The starting design is an 84-residue minibinder against the low molecular weight antigen MTB12 from Mycobacteriaceae.

Target: MAAAVLGAGDAHAEPAALPSPDQLTKQLSVIFDNNASSAQRTSYLEGGNAALPVANLIGGPIAEHRSMVSLQVENPTFAGDHLTSQLKMSVMGMGSQRRPLDWVERRGVWKLSNGSLCDIFNETARGNSCPL

Starting design: MSKKLSKEEFEAALYSMQMTVNQLERNDGKPVIEYDFSDEELETSMLKAEIAEEEFEELKDEENVKLVRAFKKFLKKVYDKQFN

Folding the sequences together gives this model.
């Protein structure tokens, strides 16, 4: 109840709860699921509708290899005004890769940062710069 | 004896090799991604890369032969780190 008393007029808003790895993994799976609703997918993207074409270009190859590819978000940690985490990507039998994956919070929703979306795009797509 | 991968295994292995090589090339060899291989995964990755190299050599696909060779060079560096 102390947090409720301190919330009024405070320049330091009540801290958002740390999302679990499972919640962020689910959000990422929705972002890269080209068959999920566009509204839901864009709600998890810092760039909103503008980022969706980039997410689509990442999600296509993942769908093609769905039986062999695994994505998990690990170790979310507050880092000042954003959240840092790691994306673990595994291909069956070929080990795993971990890369930084950052999130920004808007009105209670943690959204995949444009920088992190672009990092994935630049490493998984040929011939194009990320437009974001 | 020639070893074969299923189409799914081959395509997924190629996807993994392409991602790894793209990452290495785009970052000037600087590590911005951490890689984690068990001993078994390292052996399996090398075996899959050898199969893919042989396949692309038979097809005369020079671009993908170069890709697979770059991935194998990376795996040798990982191996050297784990045993040095």
């Amino acid at each position: 109840m102390a947090a409720a008393v301190l919330g009024a007029g405070d320049a330091h808003a009540e801290p958002a709860a740390l999302p679990s790895p499972d919640q962020l993994t689910k959000q990422l799976s929705v972002i890269f699921d080209n068959n999920a609703s566009s509204a839901q997918r864009t709600s998890y993207l810092e760039g909103g509708n503008a980022a969706l074409p980039v997410a689509n270009l990442i999600g296509g190859p993942i769908a093609e290899h769905r039986s062999m590819v695994s994505l998990q978000v690990e170790n979310p940690t507050f880092a000042g005004d954003h959240l840092t985490s790691q994306l673990k990507m595994s291909v069956m039998g070929m080990g795993s890769q971990r890369r930084p994956l950052d999130w920004v919070e808007r009105r209670g929703v943690w959204k995949l940062s444009n920088g992190s979306l672009c990092d994935i795009f630049n490493e998984t797509a040929r011939g194009n710069s990320c437009p974001l | 004896m020639s070893k074969k991968l299923s189409k799914e295994e081959f395509e997924a292995a190629l996807y993994s090799m392409q991602m790894t090589v793209n990452q290495l090339e785009r970052n000037d060899g600087k590590p911005v991604i951490e890689y984690d291989f068990s001993d078994e995964e390292l052996e399996t990755s090398m075996l899959k890369a050898e199969i893919a190299e042989e396949e692309f050599e038979e097809l005369k696909d020079e671009e993908n032969v170069k890709l697979v060779r770059a991935f194998k060079k990376f795996l040798k560096k990982v191996y050297d780190k784990q045993f040095n």

Nothing here is measured experimentally: structures and binding effects alike are computational predictions.

The binder's first helix lies across a methionine-rich target surface that includes M68, M89 and M94. A short binder strand pairs with the backbone of target S96 and R98, while side chains from all three binder helices gather around the target loop from M92 to G95. Each trial edits the running best, initially this design, and only improvements are carried forward.

## Trial 1: S45M

With S45M, the binder is predicted to hold the target about as firmly. In the second helix, S45 only grazes target G93 and M94. Methionine reaches M94, but binder F37 and E41 lose contacts with the same loop, so gains and losses may cancel.

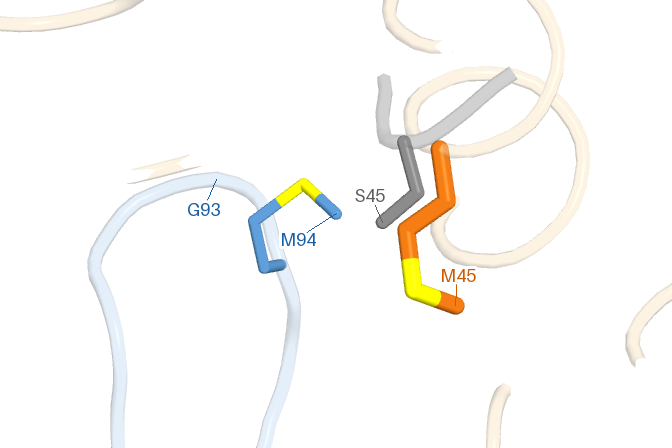
S45M beside target G93 and M94, with the old side chain gray, the new one orange and target residues blue. Throughout, dashed lines are the polar contacts of just the one model drawn; some don't hold up in repeat predictions, and the text doesn't count them.

## Trial 2: A12Y and E41H

Relative to the running best, A12Y with E41H seems to strongly disfavor complex formation in the prediction. A12, in the first helix, rests on target M68, and E41, in the second, lies against target G93 and G95. Rings may be hard to accommodate here, but the variant cannot be placed reliably enough to tell.

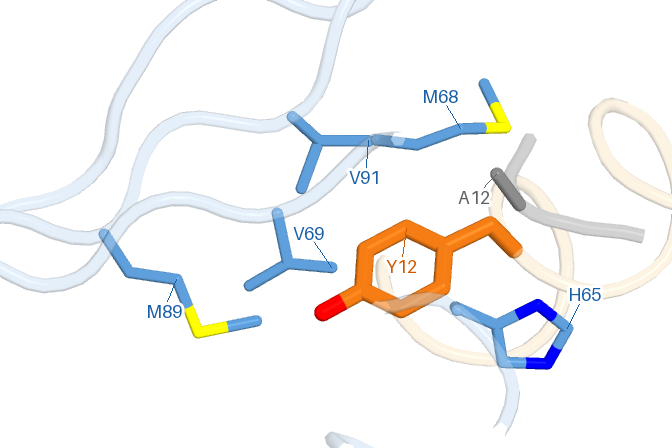
A12Y among target H65, M68, V69, M89 and V91.

## Trial 3: S16W and E63D

S16W with E63D makes predicted binding stronger. In the first helix, S16 touches target V91 and M94. Tryptophan keeps both, adds M89, S90, S96 and Q97, and hydrogen-bonds to the M94 backbone. In the third helix, E63D gives up a glancing contact with target R126.

A large ring filling underused space is the likelier explanation, though neither edit is tested alone. Both join the running best.

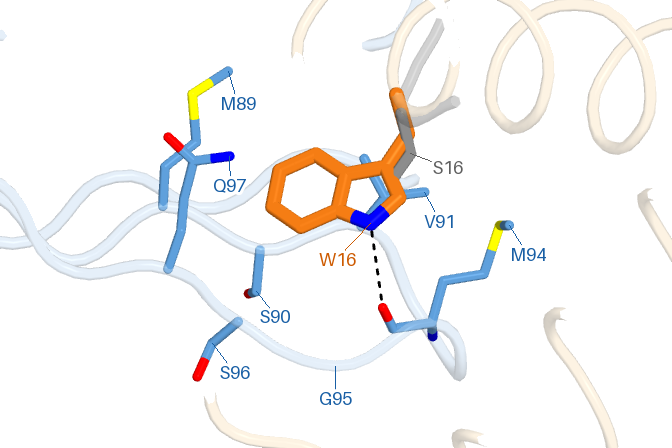
S16W against target M89 to V91 and M94 to Q97.

## Trial 4: E8K

With E8K, the binder is expected to grip the target about as firmly. Early in the first helix, E8 hydrogen-bonds to target S67 and leans on M68, whereas lysine merely brushes M68. These edge contacts appear dispensable, though E8 stays.

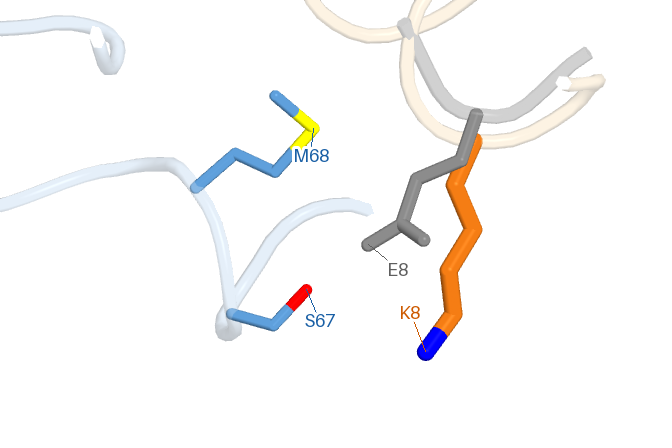
E8K near target S67 and M68.

## Trial 5: A13V and Q18W

Relative to the running best, A13V with Q18W is predicted to disfavor complex formation. Both sit in the first helix. Valine keeps alanine's contact with target M94, and tryptophan settles on target T124 and R126, where glutamine only skims R126. However, binder E8 and Y15 lose their packing on target M68 and V69 respectively, suggesting that the added bulk shifts the helix.

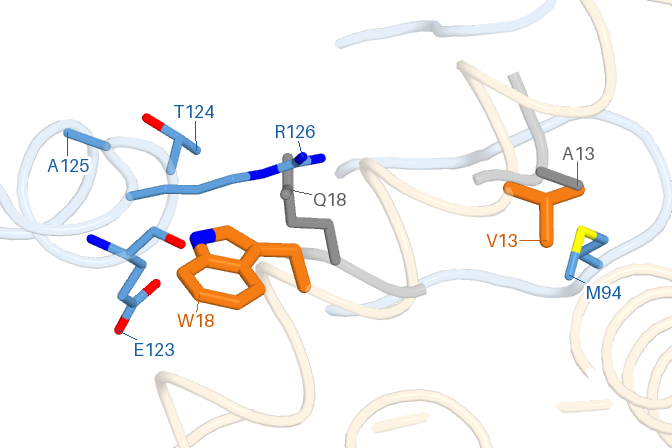
Q18W and A13V with target M94, T124 and R126.

## Trial 6: E41W and F71L

E41W with F71L makes computed binding much weaker. Both original residues touch the target loop: E41 at G93 and G95, and F71, from the third helix, at M94. No reliable arrangement of the complex emerges, so the contacts cannot divide the blame.

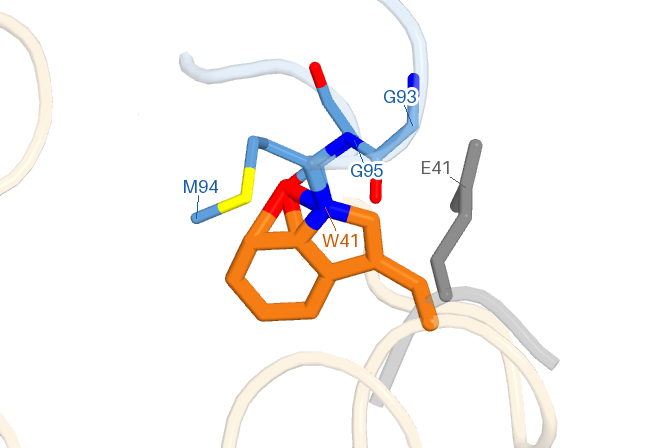
E41W beside target G93, M94 and G95.

## Trial 7: A12Y and L67F

With A12Y and L67F, the modelled binder holds the target far less firmly. Tyrosine extends alanine's contacts with target H65 and M68 to V69 and V91, while neighboring binder Y15 loses target H65 and V69. Position 67, in the third helix, makes no lasting target contact either way. Crowding at position 12 would fit both A12Y trials, but neither isolates it.

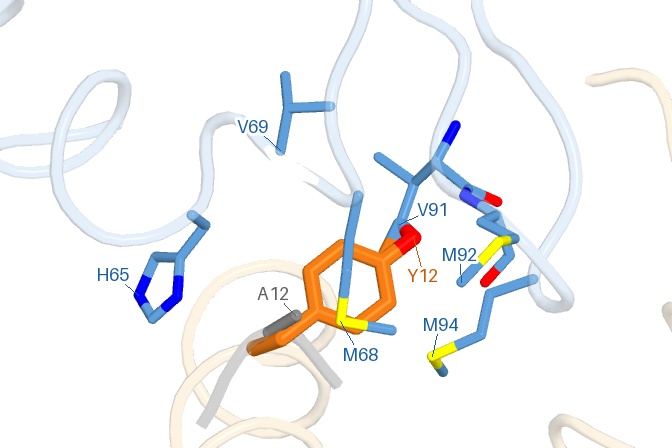
A12Y near target H65, M68, V69 and V91.

## Trial 8: F71L

Relative to the running best, F71L alone is predicted to strongly disfavor complex formation. Leucine loses phenylalanine's contact with target M94, and binder W16 slips off target M89 and S90. The ring seems both to cover the methionine and to support nearby packing. Its loss could also account for trial 6.

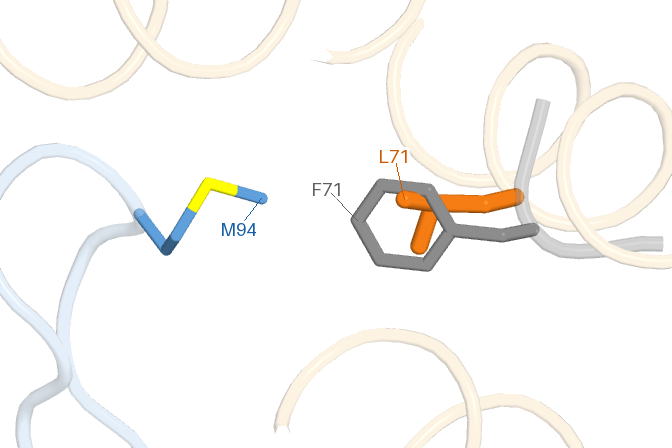
F71L beside target M94.

## Trial 9: R26H and S45L

R26H with S45L makes predicted binding much weaker. In the loop after the first helix, histidine touches target N122 as arginine does. Leucine presses on target M94, which serine hardly reaches, and binder W16 and F71 both lose their packing on that methionine.

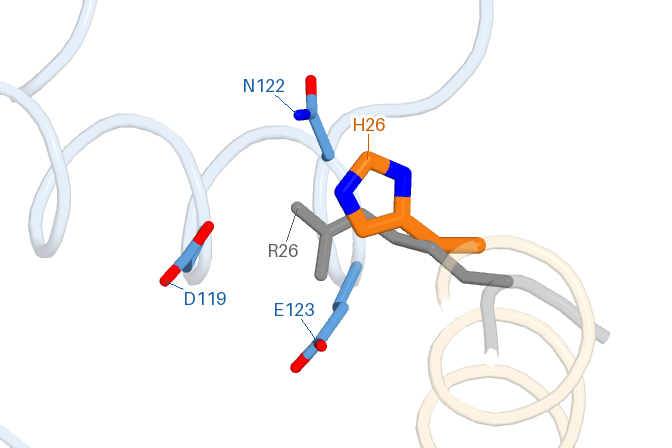
R26H near target D119, N122 and E123.

## Trial 10: S45L

With S45L alone, the binder is predicted to hold the target far less firmly. Leucine again gains target M94 at the expense of binder W16 and F71, so the previous drop does not require R26H. The branched side chain probably displaces better partners. The methionine tolerated in trial 1 is more flexible, and that design also lacks W16.

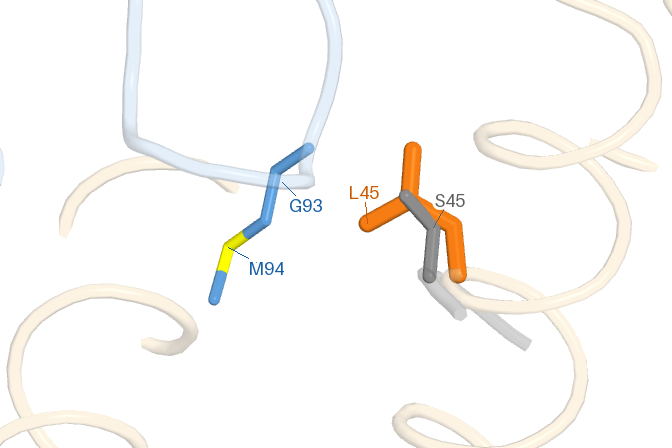
S45L beside target G93 and M94.

## Trial 11: Q23A

Relative to the running best, Q23A seems to leave modelled complex formation essentially unaffected. Late in the first helix, Q23 touches target E123 and hydrogen-bonds to it. Alanine keeps only the touch, suggesting that the bond adds little, perhaps because water can replace it. Q23 stays.

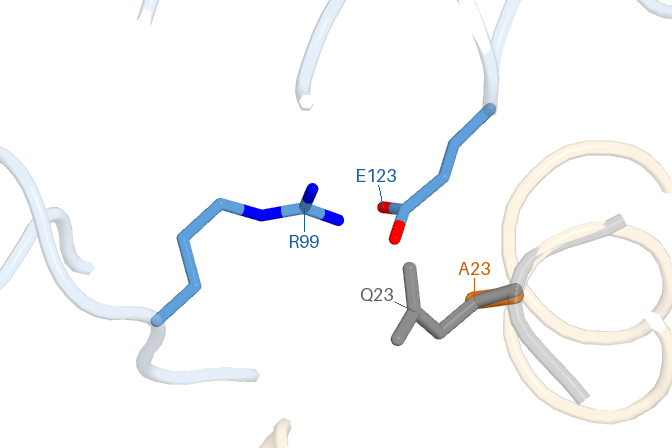
Q23A near target R99 and E123.

## Trial 12: D36E

D36E makes predicted binding stronger and is carried forward. On the binder's strand, either residue pairs with the backbone of target S96 and forms a salt bridge with target R98. The gains appear elsewhere: binder R26 forms a salt bridge with target E123, and binder P31 meets target P100. Glutamate's extra methylene may preserve the charge pair while letting the preceding loop settle closer.

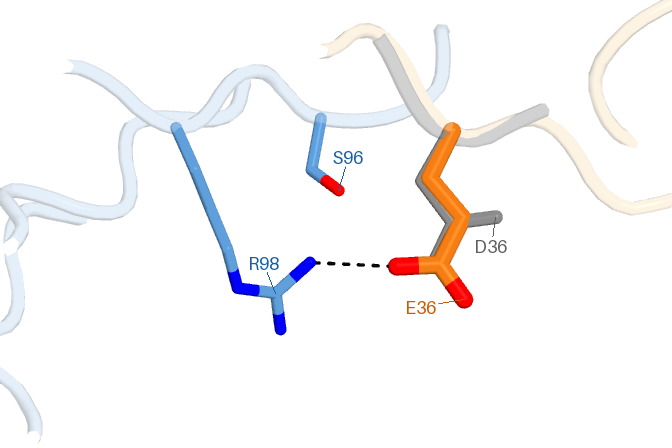
D36E alongside target S96 and R98.

## Trial 13: A13I and F71V

With A13I and F71V, the binder is expected to hold the target much less firmly. Isoleucine retains alanine's contact with target M94, but valine loses phenylalanine's. Binder W16 also loses target M89, S90 and its hydrogen bond to M94. The resemblance to trial 8 points toward the missing ring, although A13I may contribute.

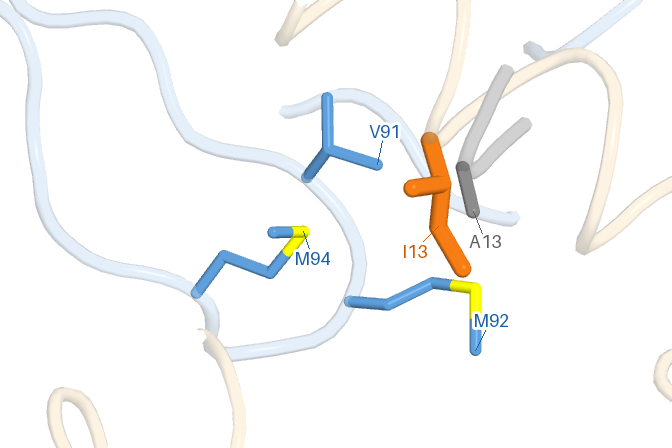
A13I near target V91, M92 and M94.

## Trial 14: Y15W

Relative to the running best, Y15W appears to leave predicted complex formation about the same. In the first helix, Y15 lies against target P61, H65 and M89. Tryptophan trades M89 for I62, V69 and V91, while the salt bridge from binder R26 to target E123 disappears. Wider coverage brings no evident net gain, and tyrosine stays.

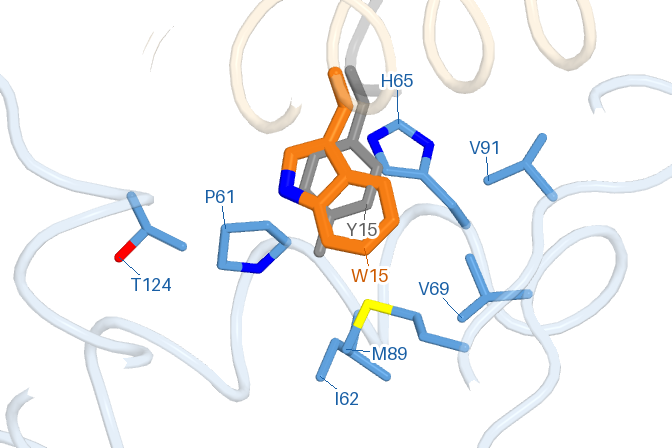
Y15W among target P61, I62, H65, V69, M89 and V91.

## Trial 15: E41T and S45W

E41T with S45W makes computed binding much weaker. Position 41 leaves target G93 and G95, and both new side chains converge on target M94. Farther away, binder E8 loses target S67 and M68, and binder Y15 loses target M89. Crowding at the loop may tilt the binder, though the two edits' effects cannot be separated.

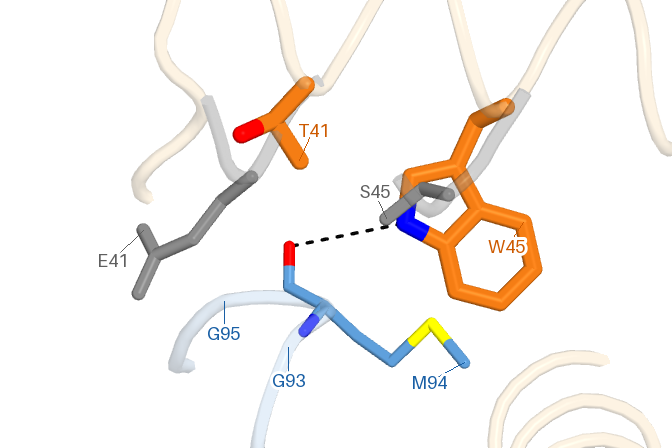
E41T and S45W around target G93, M94 and G95.

## Trial 16: Y15R and R26D

With Y15R and R26D, the modelled binder holds the target less firmly. R15 keeps target P61 and forms a salt bridge with E64 and a hydrogen bond with H65, but gives up tyrosine's packing on H65 and M89. Binder D26 loses arginine's salt bridges to target D119 and E123. Lost aromatic packing, a negative charge near an acidic patch, or both could explain the decline.

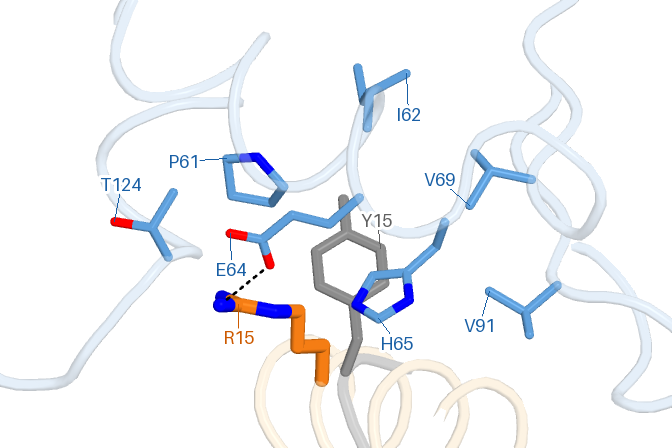
Y15R near target P61, E64 and H65.

## Trial 17: Q23H

Relative to the running best, Q23H is predicted to leave complex formation largely unchanged, so it is not kept. Histidine preserves glutamine's packing and hydrogen bond with target E123 but drops the bond to target Q97. Binder P31 and K48 also loosen their ties to target P100 and M92 respectively, apparently at little cost.

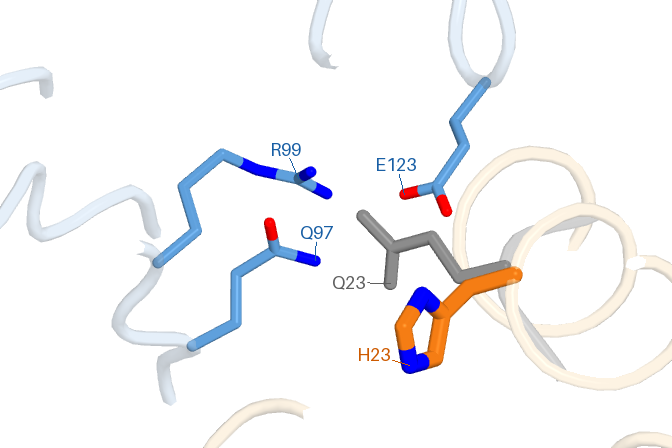
Q23H among target Q97, R99 and E123.

## What the target wants

The overall best design carries S16W, D36E and E63D, and its predicted binding is far stronger than the starting design's.

Final design: MSKKLSKEEFEAALYWMQMTVNQLERNDGKPVIEYEFSDEELETSMLKAEIAEEEFEELKDEDNVKLVRAFKKFLKKVYDKQFN

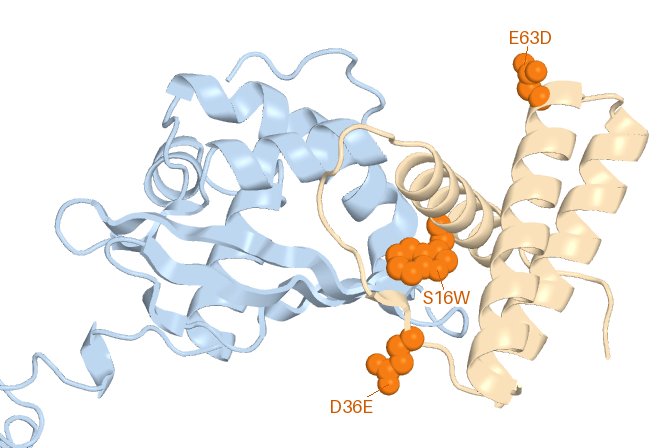
The final complex, with the target pale blue, the binder pale orange and the side chains changed by S16W, D36E and E63D as orange spheres.

The predictions favor a close fit around target M94, with tryptophan at binder position 16 and phenylalanine at 71. They favor keeping A12, A13 and S45 small and retaining E41, although the evidence at 12, 13 and 41 comes only from paired edits.

Along the binder's strand, they favor backbone pairing and glutamate at 36 opposite target R98. Arginine at 26 appears to suit target D119 and E123, and either tyrosine or tryptophan serves at 15. Binder positions 8 and 23 tolerate the replacements tried.

The clearest things to avoid are a smaller aliphatic side chain at 71 and leucine at 45. More broadly, the predictions do not reward added bulk that gains contacts by displacing the residues already carrying the interface.